Engineer: The target is 4a-hydroxytetrahydrobiopterin dehydratase from Candidatus Kaiserbacteria, possibly one domain of it. Target sequence: MKNDWIEVDNTLQKTFALSDFKEALAFTNMVGEIAERLQHHPDICIKDFNKVSIATSTHEEGNIITTKDRDLVDAIDNLNIS
The binder is an antibody Fv. Starting heavy-chain and light-chain sequences: VH: QVQLKQSDAELVKPGASVKISCKASGYTFTFYVFHWVKQKPEQGLDWIGYIFPETPFEKYNEKFKDKVTLTADKSSSTASMHLNSLTSEDSAVYFCKRAEKKKLYWGQGTTLTVSS VL: DILMTQSHKFMSTSVGDRVSITCKASQDFDNKVAWYQQKPGRSPKVLIYSASNRYTGVPDRFTGSGSGTDFTLTISNVQSEDLTDYFCQQTSIFPLTFGVGTKLELK

Predicted complex (target, then binder):
Amino acid sequence: MKNDWIEVDNTLQKTFALSDFKEALAFTNMVGEIAERLQHHPDICIKDFNKVSIATSTHEEGNIITTKDRDLVDAIDNLNIS
Amino acid sequence: QVQLKQSDAELVKPGASVKISCKASGYTFTFYVFHWVKQKPEQGLDWIGYIFPETPFEKYNEKFKDKVTLTADKSSSTASMHLNSLTSEDSAVYFCKRAEKKKLYWGQGTTLTVSS
Amino acid sequence: DILMTQSHKFMSTSVGDRVSITCKASQDFDNKVAWYQQKPGRSPKVLIYSASNRYTGVPDRFTGSGSGTDFTLTISNVQSEDLTDYFCQQTSIFPLTFGVGTKLELK
């Protein structure tokens, strides 16, 4: 049961499971604030009412994974530690 | 290194209100979640809630929602917990904590004593 | 709420021994259990996250295990500094909840 960032098609992807839809929306907004601060924006999708899927790559570098993507995923992971 | 410095111990009378602060240093304050935890002797630990300062967004344990208000001041990098209508049951040590991927940072604790 | 039960408030051991501290959850969840050590007058120190993963800087003699509702912190080759309080926490379902602790004492 591995729940870590995976590399798929030159993107870093992870799905987060939250307790309900309201928590999924709150998490999405927190990710949005981080992305805006870093000026690097992922794809964010809420699925199955409580799942948040995130995918990131660097479009201006030819749709590859760069340090911008790695910095973003590290910052997002800091939200999910207790 | 990240440090969380909490305010000094408080001795207060029943019915009063108090603010316990947690000042963060050594990193960007607004993009981390700060948790608050209550510890009474022999009764263990209670999770109070968290705040994400940037928005801000707060989540409370239902047990504490009418007792506690969490706030954050970005300009001073300080998270604060406000407790109202104090009783002897609020006497405890209160901790703030913040997580980073492979590390967990705790404040030193603030002892609150509510005594007539 | 998920109740985390540590059935032994006190456990006796000797330096060099192997001891196991247990924690039982009131319902099944995704194994997000943390273990903490706390010395008198000090802040808790996290040892284990997600049931079995050590935090950075935690000695190898501390091992977490378990799944479902039954979780264990094992201390091999107990040292004198290990004779203190240990408690578990579930970190999956709000509100987050803690066990009341187990005090490890010299036999």
């Amino acid at each position: 049961m591995k729940n870590d960032w995976i590399e798929v098609d030159n993107t870093l992807q992870k799905t987060f499971a939250l307790s309900d839809f309201k928590e999924a929306l709150a998490f999405t907004n927190m990710v949005g604030e981080i992305a805006e601060r870093l000026q690097h924006h992922p794809d964010i999708c809420i699925k199955d009412f409580n799942k948040v899927s995130i995918a990131t790559s660097t479009h201006e570098e030819g749709n590859i994974i760069t340090t911008k993507d790695r910095d973003l995923v590290d910052a997002i992971d800091n939200l999910n530690i207790s | 290194q990240v440090q969380l410095k909490q305010s000094d111990a408080e001795l207060v009378k029943p019915g009063a209100s108090v603010k316990i602060s947690c000042k963060a240093s050594g990193y960007t304050f607004t993009f981390y979640v700060f948790h608050w935890v209550k510890q009474k002797p022999e009764q263990g630990l209670d999770w109070i809630g968290y705040i994400f300062p940037e928005t801000p967004f707060e989540k409370y344990n239902e047990k504490f929602k009418d007792k506690v208000t969490l706030t954050a001041d970005k300009s001073s990098s300080t998270a604060s917990m406000h407790l109202n209508s104090l009783t002897s049951e609020d006497s405890a040590v209160y901790f703030c904590k913040r997580a980073e991927k492979k590390k967990l940072y705790w404040g030193q604790g603030t002892t609150l004593t509510v005594s007539s | 709420d998920i109740l985390m039960t540590q059935s032994h408030k006190f456990m006796s051991t000797s330096v060099g021994d192997r001891v196991s501290i247990t924690c039982k959850a009131s319902q099944d969840f995704d194994n997000k259990v943390a273990w903490y050590q706390q010395k008198p007058g000090r802040s808790p120190k996290v040892l284990i996250y997600s049931a079995s993963n050590r935090y950075t800087g935690v000695p190898d003699r501390f091992t977490g295990s378990g799944s479902g509702t039954d979780f264990t912190l094992t201390i091999s080759n107990v040292q004198s500094e290990d004779l203190t309080d240990y408690f578990c926490q579930q970190t999956s379902i709000f509100p987050l909840t803690f066990g009341v602790g187990t005090k490890l004492e010299l036999k």
Structures and outcomes alike come from computation on modelled interfaces; none is an experimental measurement.

Engineer: Numbering runs sequentially along each chain. The first variant is heavy-chain F52H + heavy-chain F57L + light-chain T91V. Is it going to bind the target worse?

Analyst: Yes, much worse by prediction, so the starting design remains the baseline. There, heavy-chain F52 in CDR-H2 rests against target M30, E33 and L79, its neighbour F57 covers A26 and M30, and light-chain T91 in CDR-L3 touches S82. The variant has no reliable modelled pose, so its new contacts can't be read. Losing two aromatic rings from one greasy patch may be the cause, but the mutations arrive together and none can be blamed alone.

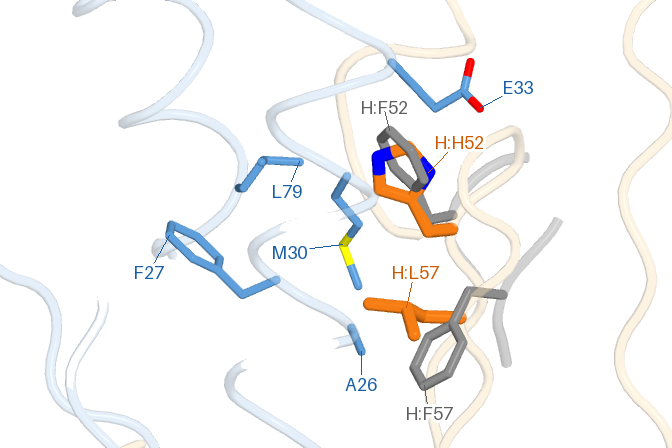
Heavy-chain F52H and F57L laid onto the earlier design's pose, old side chains gray, new ones orange, and target residues A26, F27, M30, E33 and L79 blue. Each close-up shows one of several predicted models, with close polar atoms joined by dashes; the discussion ignores those that don't recur across predictions.

Engineer: Now heavy-chain F31E, in CDR-H1. Rank it against the baseline: which binds the target more strongly?

Analyst: The baseline, by a wide predicted margin. F31 lies against target E33, I34 and R37, a mixed surface with an acid, a greasy side chain and a base. The model can't settle on a placement for E31, so whether it meets R37 is unknown. A likely reason for the drop is that a charged side chain replaces a greasy ring beside I34, with E33's matching negative charge close by.

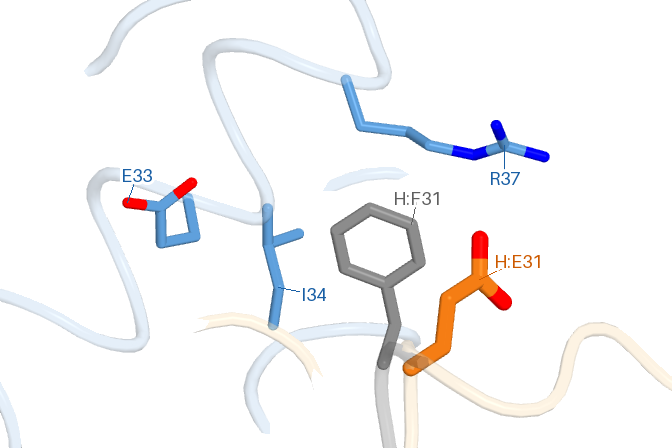
Heavy-chain F31E laid onto the earlier design's pose, with target residues E33, I34 and R37.

Engineer: Then the opposite charge at the same place, heavy-chain F31R. In terms of binding, is that variant an improvement or a regression?

Analyst: A regression, and a large one in the predictions. The baseline still has F31 against target E33, I34 and R37. Arginine could in principle pair with E33, but the variant yields no dependable pose to show it. Since both charges fail here, the simplest inference is that this spot favors a greasy ring over a charge of either sign.

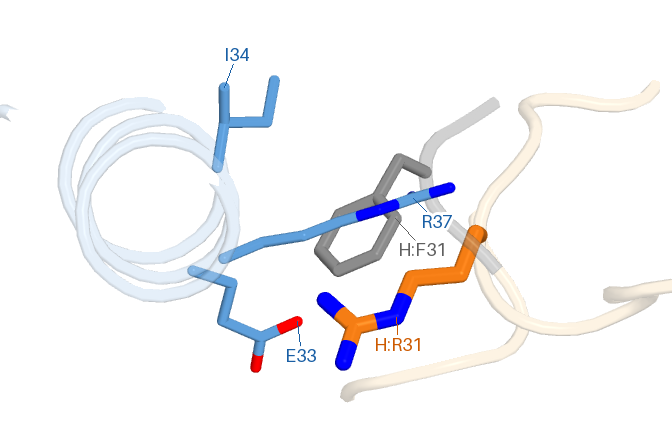
Heavy-chain F31R beside target residues E33, I34 and R37.

Engineer: Next is heavy-chain T28D, also in CDR-H1. Can I order it without worrying about losing binding?

Analyst: Yes, binding is predicted to hold steady, though with no gain, so the baseline doesn't change. T28 only grazes target R37, whereas D28 forms a salt bridge with it, as opposite charges can. The modelled pose also shifts. Heavy-chain T30 gains a hydrogen bond to R37 and F31 reaches L38 and A75, but F31 leaves E33 and heavy-chain Y50 leaves M30. The new salt bridge is probably offset by those losses.

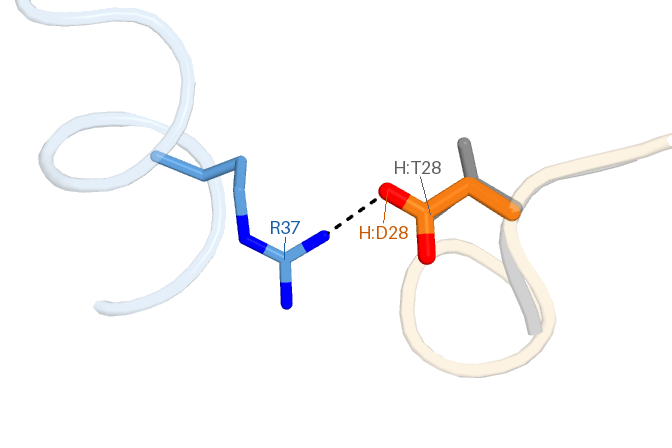
Heavy-chain T28D beside target residue R37.

Engineer: Back to CDR-H2, with heavy-chain F52L on its own. Does it reduce the binder's affinity for the target?

Analyst: Yes, affinity is predicted to fall sharply. The baseline's F52 touches target M30, E33 and L79. Leucine stays greasy but is smaller and has no aromatic ring, and the variant has no pose firm enough to list its contacts. The inference is that greasiness alone isn't sufficient here, and that the ring's size or shape matters too.

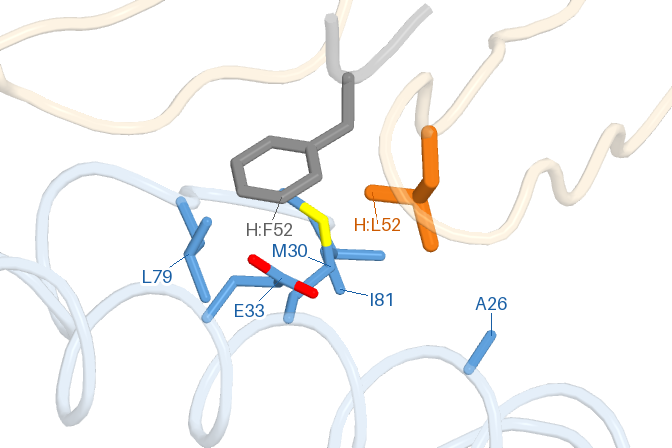
Heavy-chain F52L with target residues A26, M30, E33, L79 and I81.

Engineer: Heavy-chain F31Y keeps the ring and adds a hydroxyl. Is this variant a stronger binder than the baseline?

Analyst: No, it is predicted to be far weaker. F31 sits against target E33, I34 and R37, and tyrosine has almost the same shape, so the size of the drop is surprising. With no trustworthy placement for Y31, the contacts don't explain it. The added polarity is the only chemical difference, so it is the natural suspect, but no more than that.

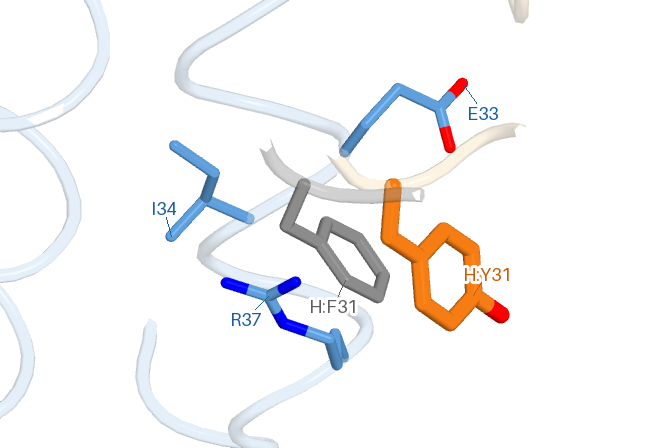
Heavy-chain F31Y beside target residues E33, I34 and R37.

Engineer: The same mutation comes with two in CDR-H3: heavy-chain F31Y + K97H + E100L. Is this variant going to bind the target worse?

Analyst: Yes, much worse by prediction, and the baseline stands. Besides F31's contacts with target E33, I34 and R37, the baseline has K97 just reaching S82 and E100 resting against N78. None of the replacements can be placed with confidence. F31Y alone already predicts a large loss, so this result says little about K97H or E100L; they simply don't rescue it.

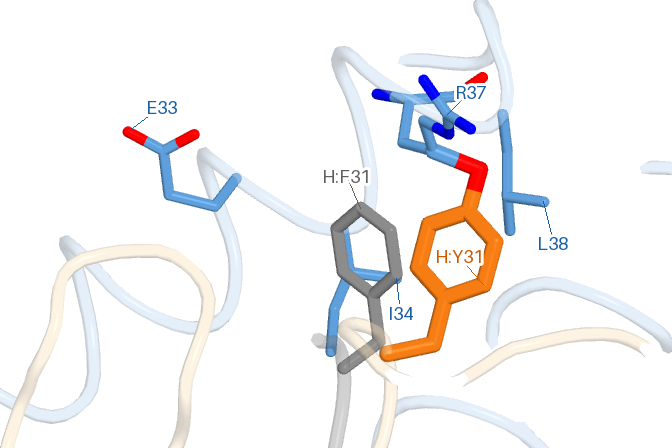
Heavy-chain F31Y from the combined variant, with target residues E33, I34, R37 and L38.

Engineer: Now a variant across both chains: heavy-chain T28L + light-chain I93L + light-chain L96F. Rank it against the baseline: which binds more strongly?

Analyst: The variant is predicted to be stronger, so all three mutations carry forward into a new baseline. In CDR-L3, I93 has no steady contact before, while L93 rests against target S19. L96 only brushes S82, while F96 reaches I81, where a larger greasy ring plausibly helps. Light-chain K32 also gains contact with S82. Heavy-chain L28 still just grazes R37, as T28 does. The visible gains are on the light chain, but the mutations aren't separated, so none earns the credit alone.

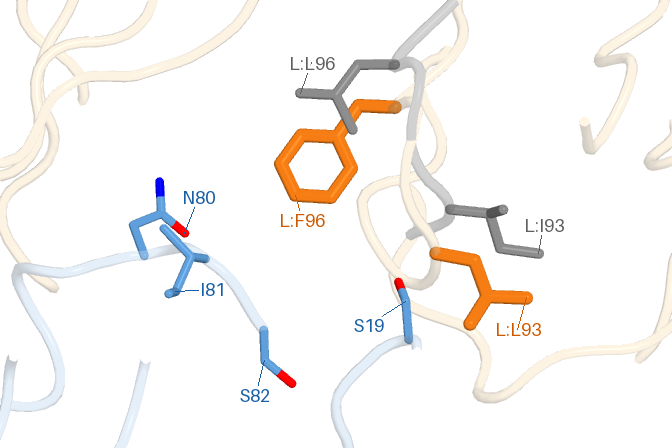
Light-chain L96F and I93L with target residues S19, N80, I81 and S82.

Engineer: On that new baseline, heavy-chain F52W puts a bigger ring in CDR-H2. In terms of binding, an improvement or a regression?

Analyst: A regression, plain but not among the most severe predicted. W52 keeps target M30 and E33 and adds N29, but loses F52's contact with L79. Nearby, heavy-chain Y50 also loses M30. Tryptophan is greasy and aromatic, so the likely trouble is its size, which may crowd a space that suits phenylalanine. The baseline keeps F52.

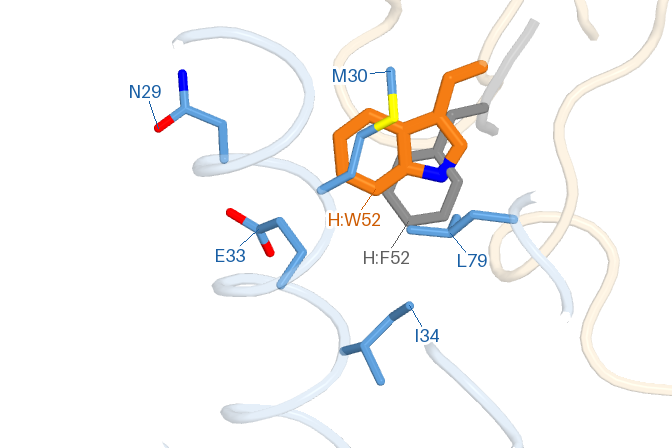
Heavy-chain F52W with target residues N29, M30, E33, I34 and L79.

Engineer: Y50 comes up there, so take heavy-chain Y50L, also in CDR-H2. Can I order it without worrying about losing binding?

Analyst: No, binding likely drops, and the predicted loss is large. In the baseline, Y50 lies against target M30 and I81, both greasy. Leucine is greasy as well, but it lacks the aromatic ring and the hydroxyl, and the model finds no settled pose for it. The smaller side chain probably leaves that surface less well covered. Y50 stays.

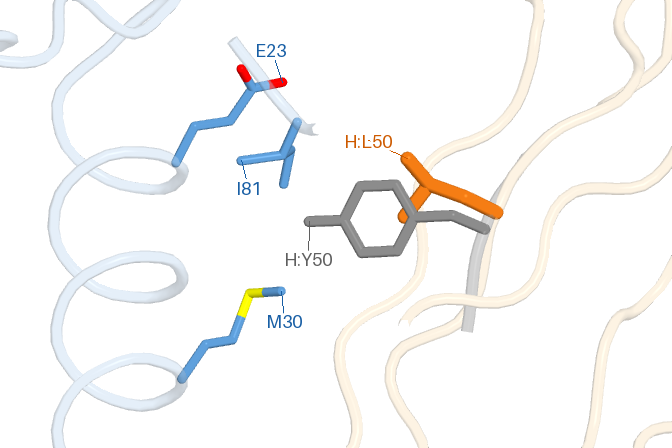
Heavy-chain Y50L with target residues E23, M30 and I81.

Engineer: Heavy-chain F57Y, again in CDR-H2, swaps one aromatic for another. Does it reduce the binder's affinity?

Analyst: No, affinity is predicted to increase, and Y57 joins the baseline. F57 covers target A26 and M30. Y57 keeps both contacts, extends to E23 and makes a hydrogen bond with it. The hydroxyl is the only addition, so the gain most likely comes from giving E23 a polar partner without giving up the greasy contact.

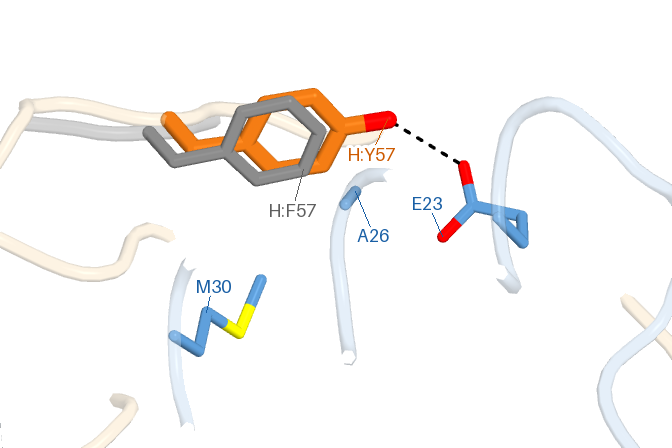
Heavy-chain F57Y with target residues E23, A26 and M30.

Engineer: With Y57 in place, the next is heavy-chain T55L, in the same loop. Is this variant a stronger binder than the baseline?

Analyst: Yes, it is predicted to be stronger, and L55 is carried forward. T55 barely meets target E33, while L55 rests against N29, M30 and E33. A larger, greasier side chain beside M30 is the likely benefit. Heavy-chain F31 also regains E33 and I34, while its contact with L38 and T30's hydrogen bond to R37 disappear.

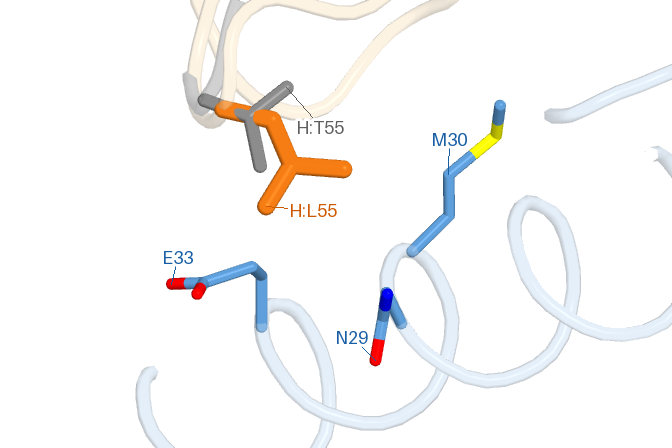
Heavy-chain T55L with target residues N29, M30 and E33.

Engineer: Heavy-chain T30I + F31Y + L104F spans CDR-H1 and CDR-H3. Is it going to bind the target worse?

Analyst: Yes, far worse in the predictions, so the baseline is unchanged. I30 gains contact with target R37, but Y31 keeps only R37, where F31 also covers E33 and I34. F104 loses L104's faint touch on N80. Elsewhere, heavy-chain H35 loses its hydrogen bond to N80's backbone, Y57 loses its packing against E23, and light-chain F94 loses its backbone hydrogen bond to S19. The shrunken contact at position 31 fits the result, but the blame can't be divided among the three.

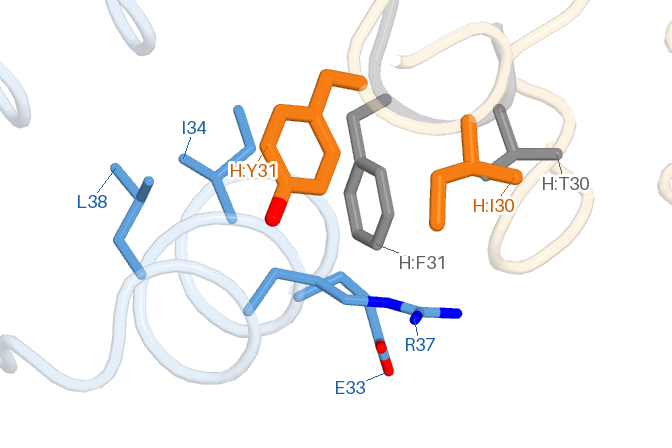
Heavy-chain F31Y and T30I with target residues E33, I34, R37 and L38.

Engineer: Then heavy-chain L104F by itself. Rank it against the baseline: which binds the target more strongly?

Analyst: The baseline, by a plain predicted margin. Both L104 and F104 only skim target N80, so the direct contact doesn't explain the loss. The changes are around it: heavy-chain H35 loses its hydrogen bond to N80's backbone, heavy-chain L28 moves off R37, and light-chain F96 leaves I81. The bulkier ring may be disturbing its surroundings.

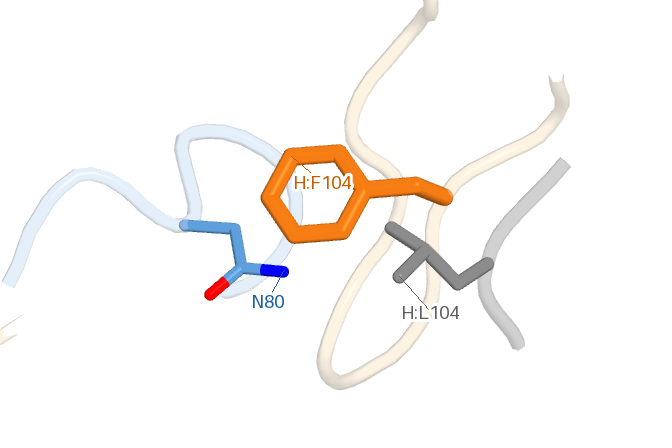
Heavy-chain L104F beside target residue N80.

Engineer: Since CDR-H2 has changed, heavy-chain F52W is worth asking about again. On this baseline, is it an improvement or a regression?

Analyst: A regression, and a large one by prediction. W52 does touch plenty: target A26, F27, M30, L79 and I81, though no longer E33. But the modelled pose shifts. Heavy-chain F31 and E54 gain M30 and H35 gains S82, while V33 loses L79, Y50 loses M30 and H35 loses its hydrogen bond to N80's backbone. As before, the extra bulk probably costs more in the surroundings than it earns. F52 stays.

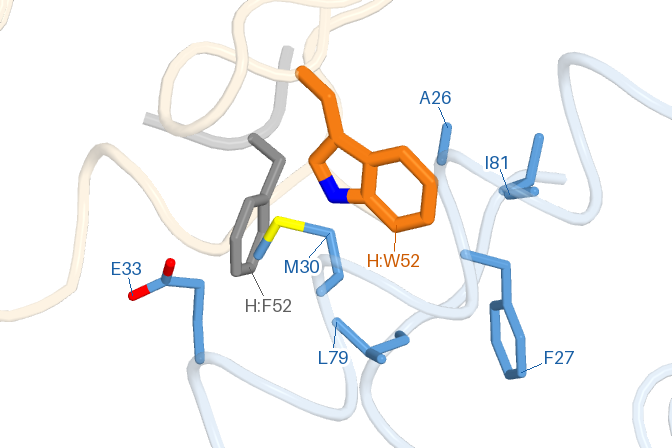
Heavy-chain F52W with target residues A26, F27, M30, E33, L79 and I81.

Engineer: Light-chain T91V, in CDR-L3, is now alone. Can I order it without worrying about losing binding?

Analyst: Yes, binding is predicted to hold steady, with no gain to carry forward. Threonine and valine are similar in size, and either one barely reaches target S82. With so little contact at stake, trading a hydroxyl for a methyl group plausibly matters little.

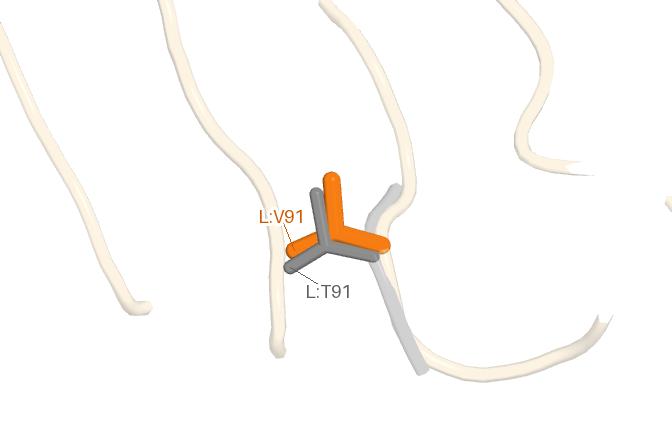
Light-chain T91V, with no target residue close enough to be drawn.

Engineer: And heavy-chain F52K, a positive charge in CDR-H2. Does it reduce the binder's affinity for the target?

Analyst: Yes, affinity is predicted to fall sharply. F52 covers target M30, E33 and L79. Lysine might be expected to attract E33, but the variant has no credible pose to show such a pairing. The likely cost is a charged, flexible chain in place of a ring between M30 and L79. The baseline holds.

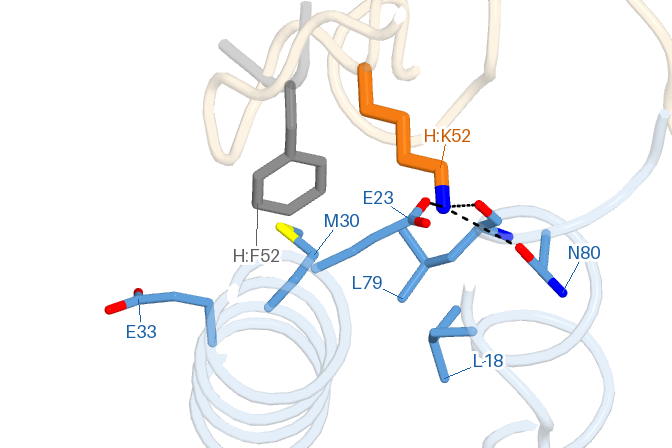
Heavy-chain F52K with target residues L18, E23, M30, E33, L79 and N80.

Engineer: Which design is the overall best, then?

Analyst: The baseline as it now stands: the starting design plus heavy-chain T28L, T55L and F57Y and light-chain I93L and L96F. It is predicted to bind far more strongly than the start, though whether it really binds is unknown. Final heavy-chain and light-chain sequences: VH: QVQLKQSDAELVKPGASVKISCKASGYLFTFYVFHWVKQKPEQGLDWIGYIFPELPYEKYNEKFKDKVTLTADKSSSTASMHLNSLTSEDSAVYFCKRAEKKKLYWGQGTTLTVSS VL: DILMTQSHKFMSTSVGDRVSITCKASQDFDNKVAWYQQKPGRSPKVLIYSASNRYTGVPDRFTGSGSGTDFTLTISNVQSEDLTDYFCQQTSLFPFTFGVGTKLELK

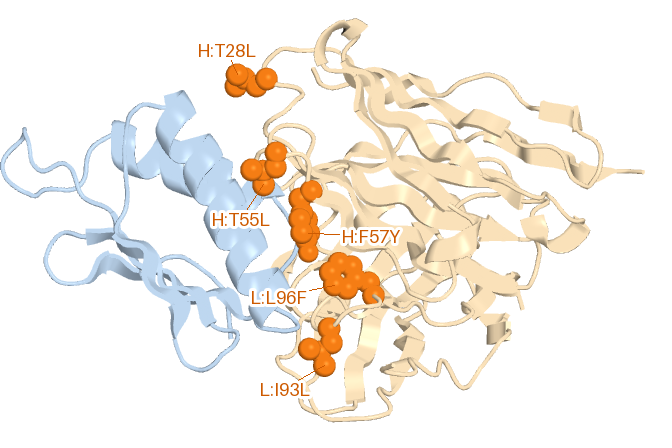
The whole final complex, target pale blue and binder pale orange, with side chains that differ from the start as orange spheres.

Engineer: What does this target want from a binder?

Analyst: The predictions favor a greasy, largely aromatic heavy-chain surface over target M30, E33, I34 and L79, with polar groups at its edge. Keep phenylalanine at heavy-chain 31: glutamate, arginine and even tyrosine all predict large losses. Keep it at 52 too, where leucine, lysine and tryptophan each fail alone, so avoid charge, reduced size and excess bulk. Y50 should stay aromatic rather than become leucine.

Around that core, position 57 suits tyrosine, which covers A26 and M30 and bonds to E23, and position 55 suits leucine against M30. Heavy-chain K59 also pairs its positive charge with E23, though no variant tests it. At heavy-chain 104, avoid phenylalanine even though the residue hardly touches the target.

On the light chain, L93 against S19 and F96 against I81 look favorable, but they arrive together with heavy-chain T28L, so their separate worth is unknown. Light-chain 91 accepts threonine or valine equally. Finally, a new contact isn't a gain by itself: T28D wins a salt bridge with R37 and is predicted only to break even.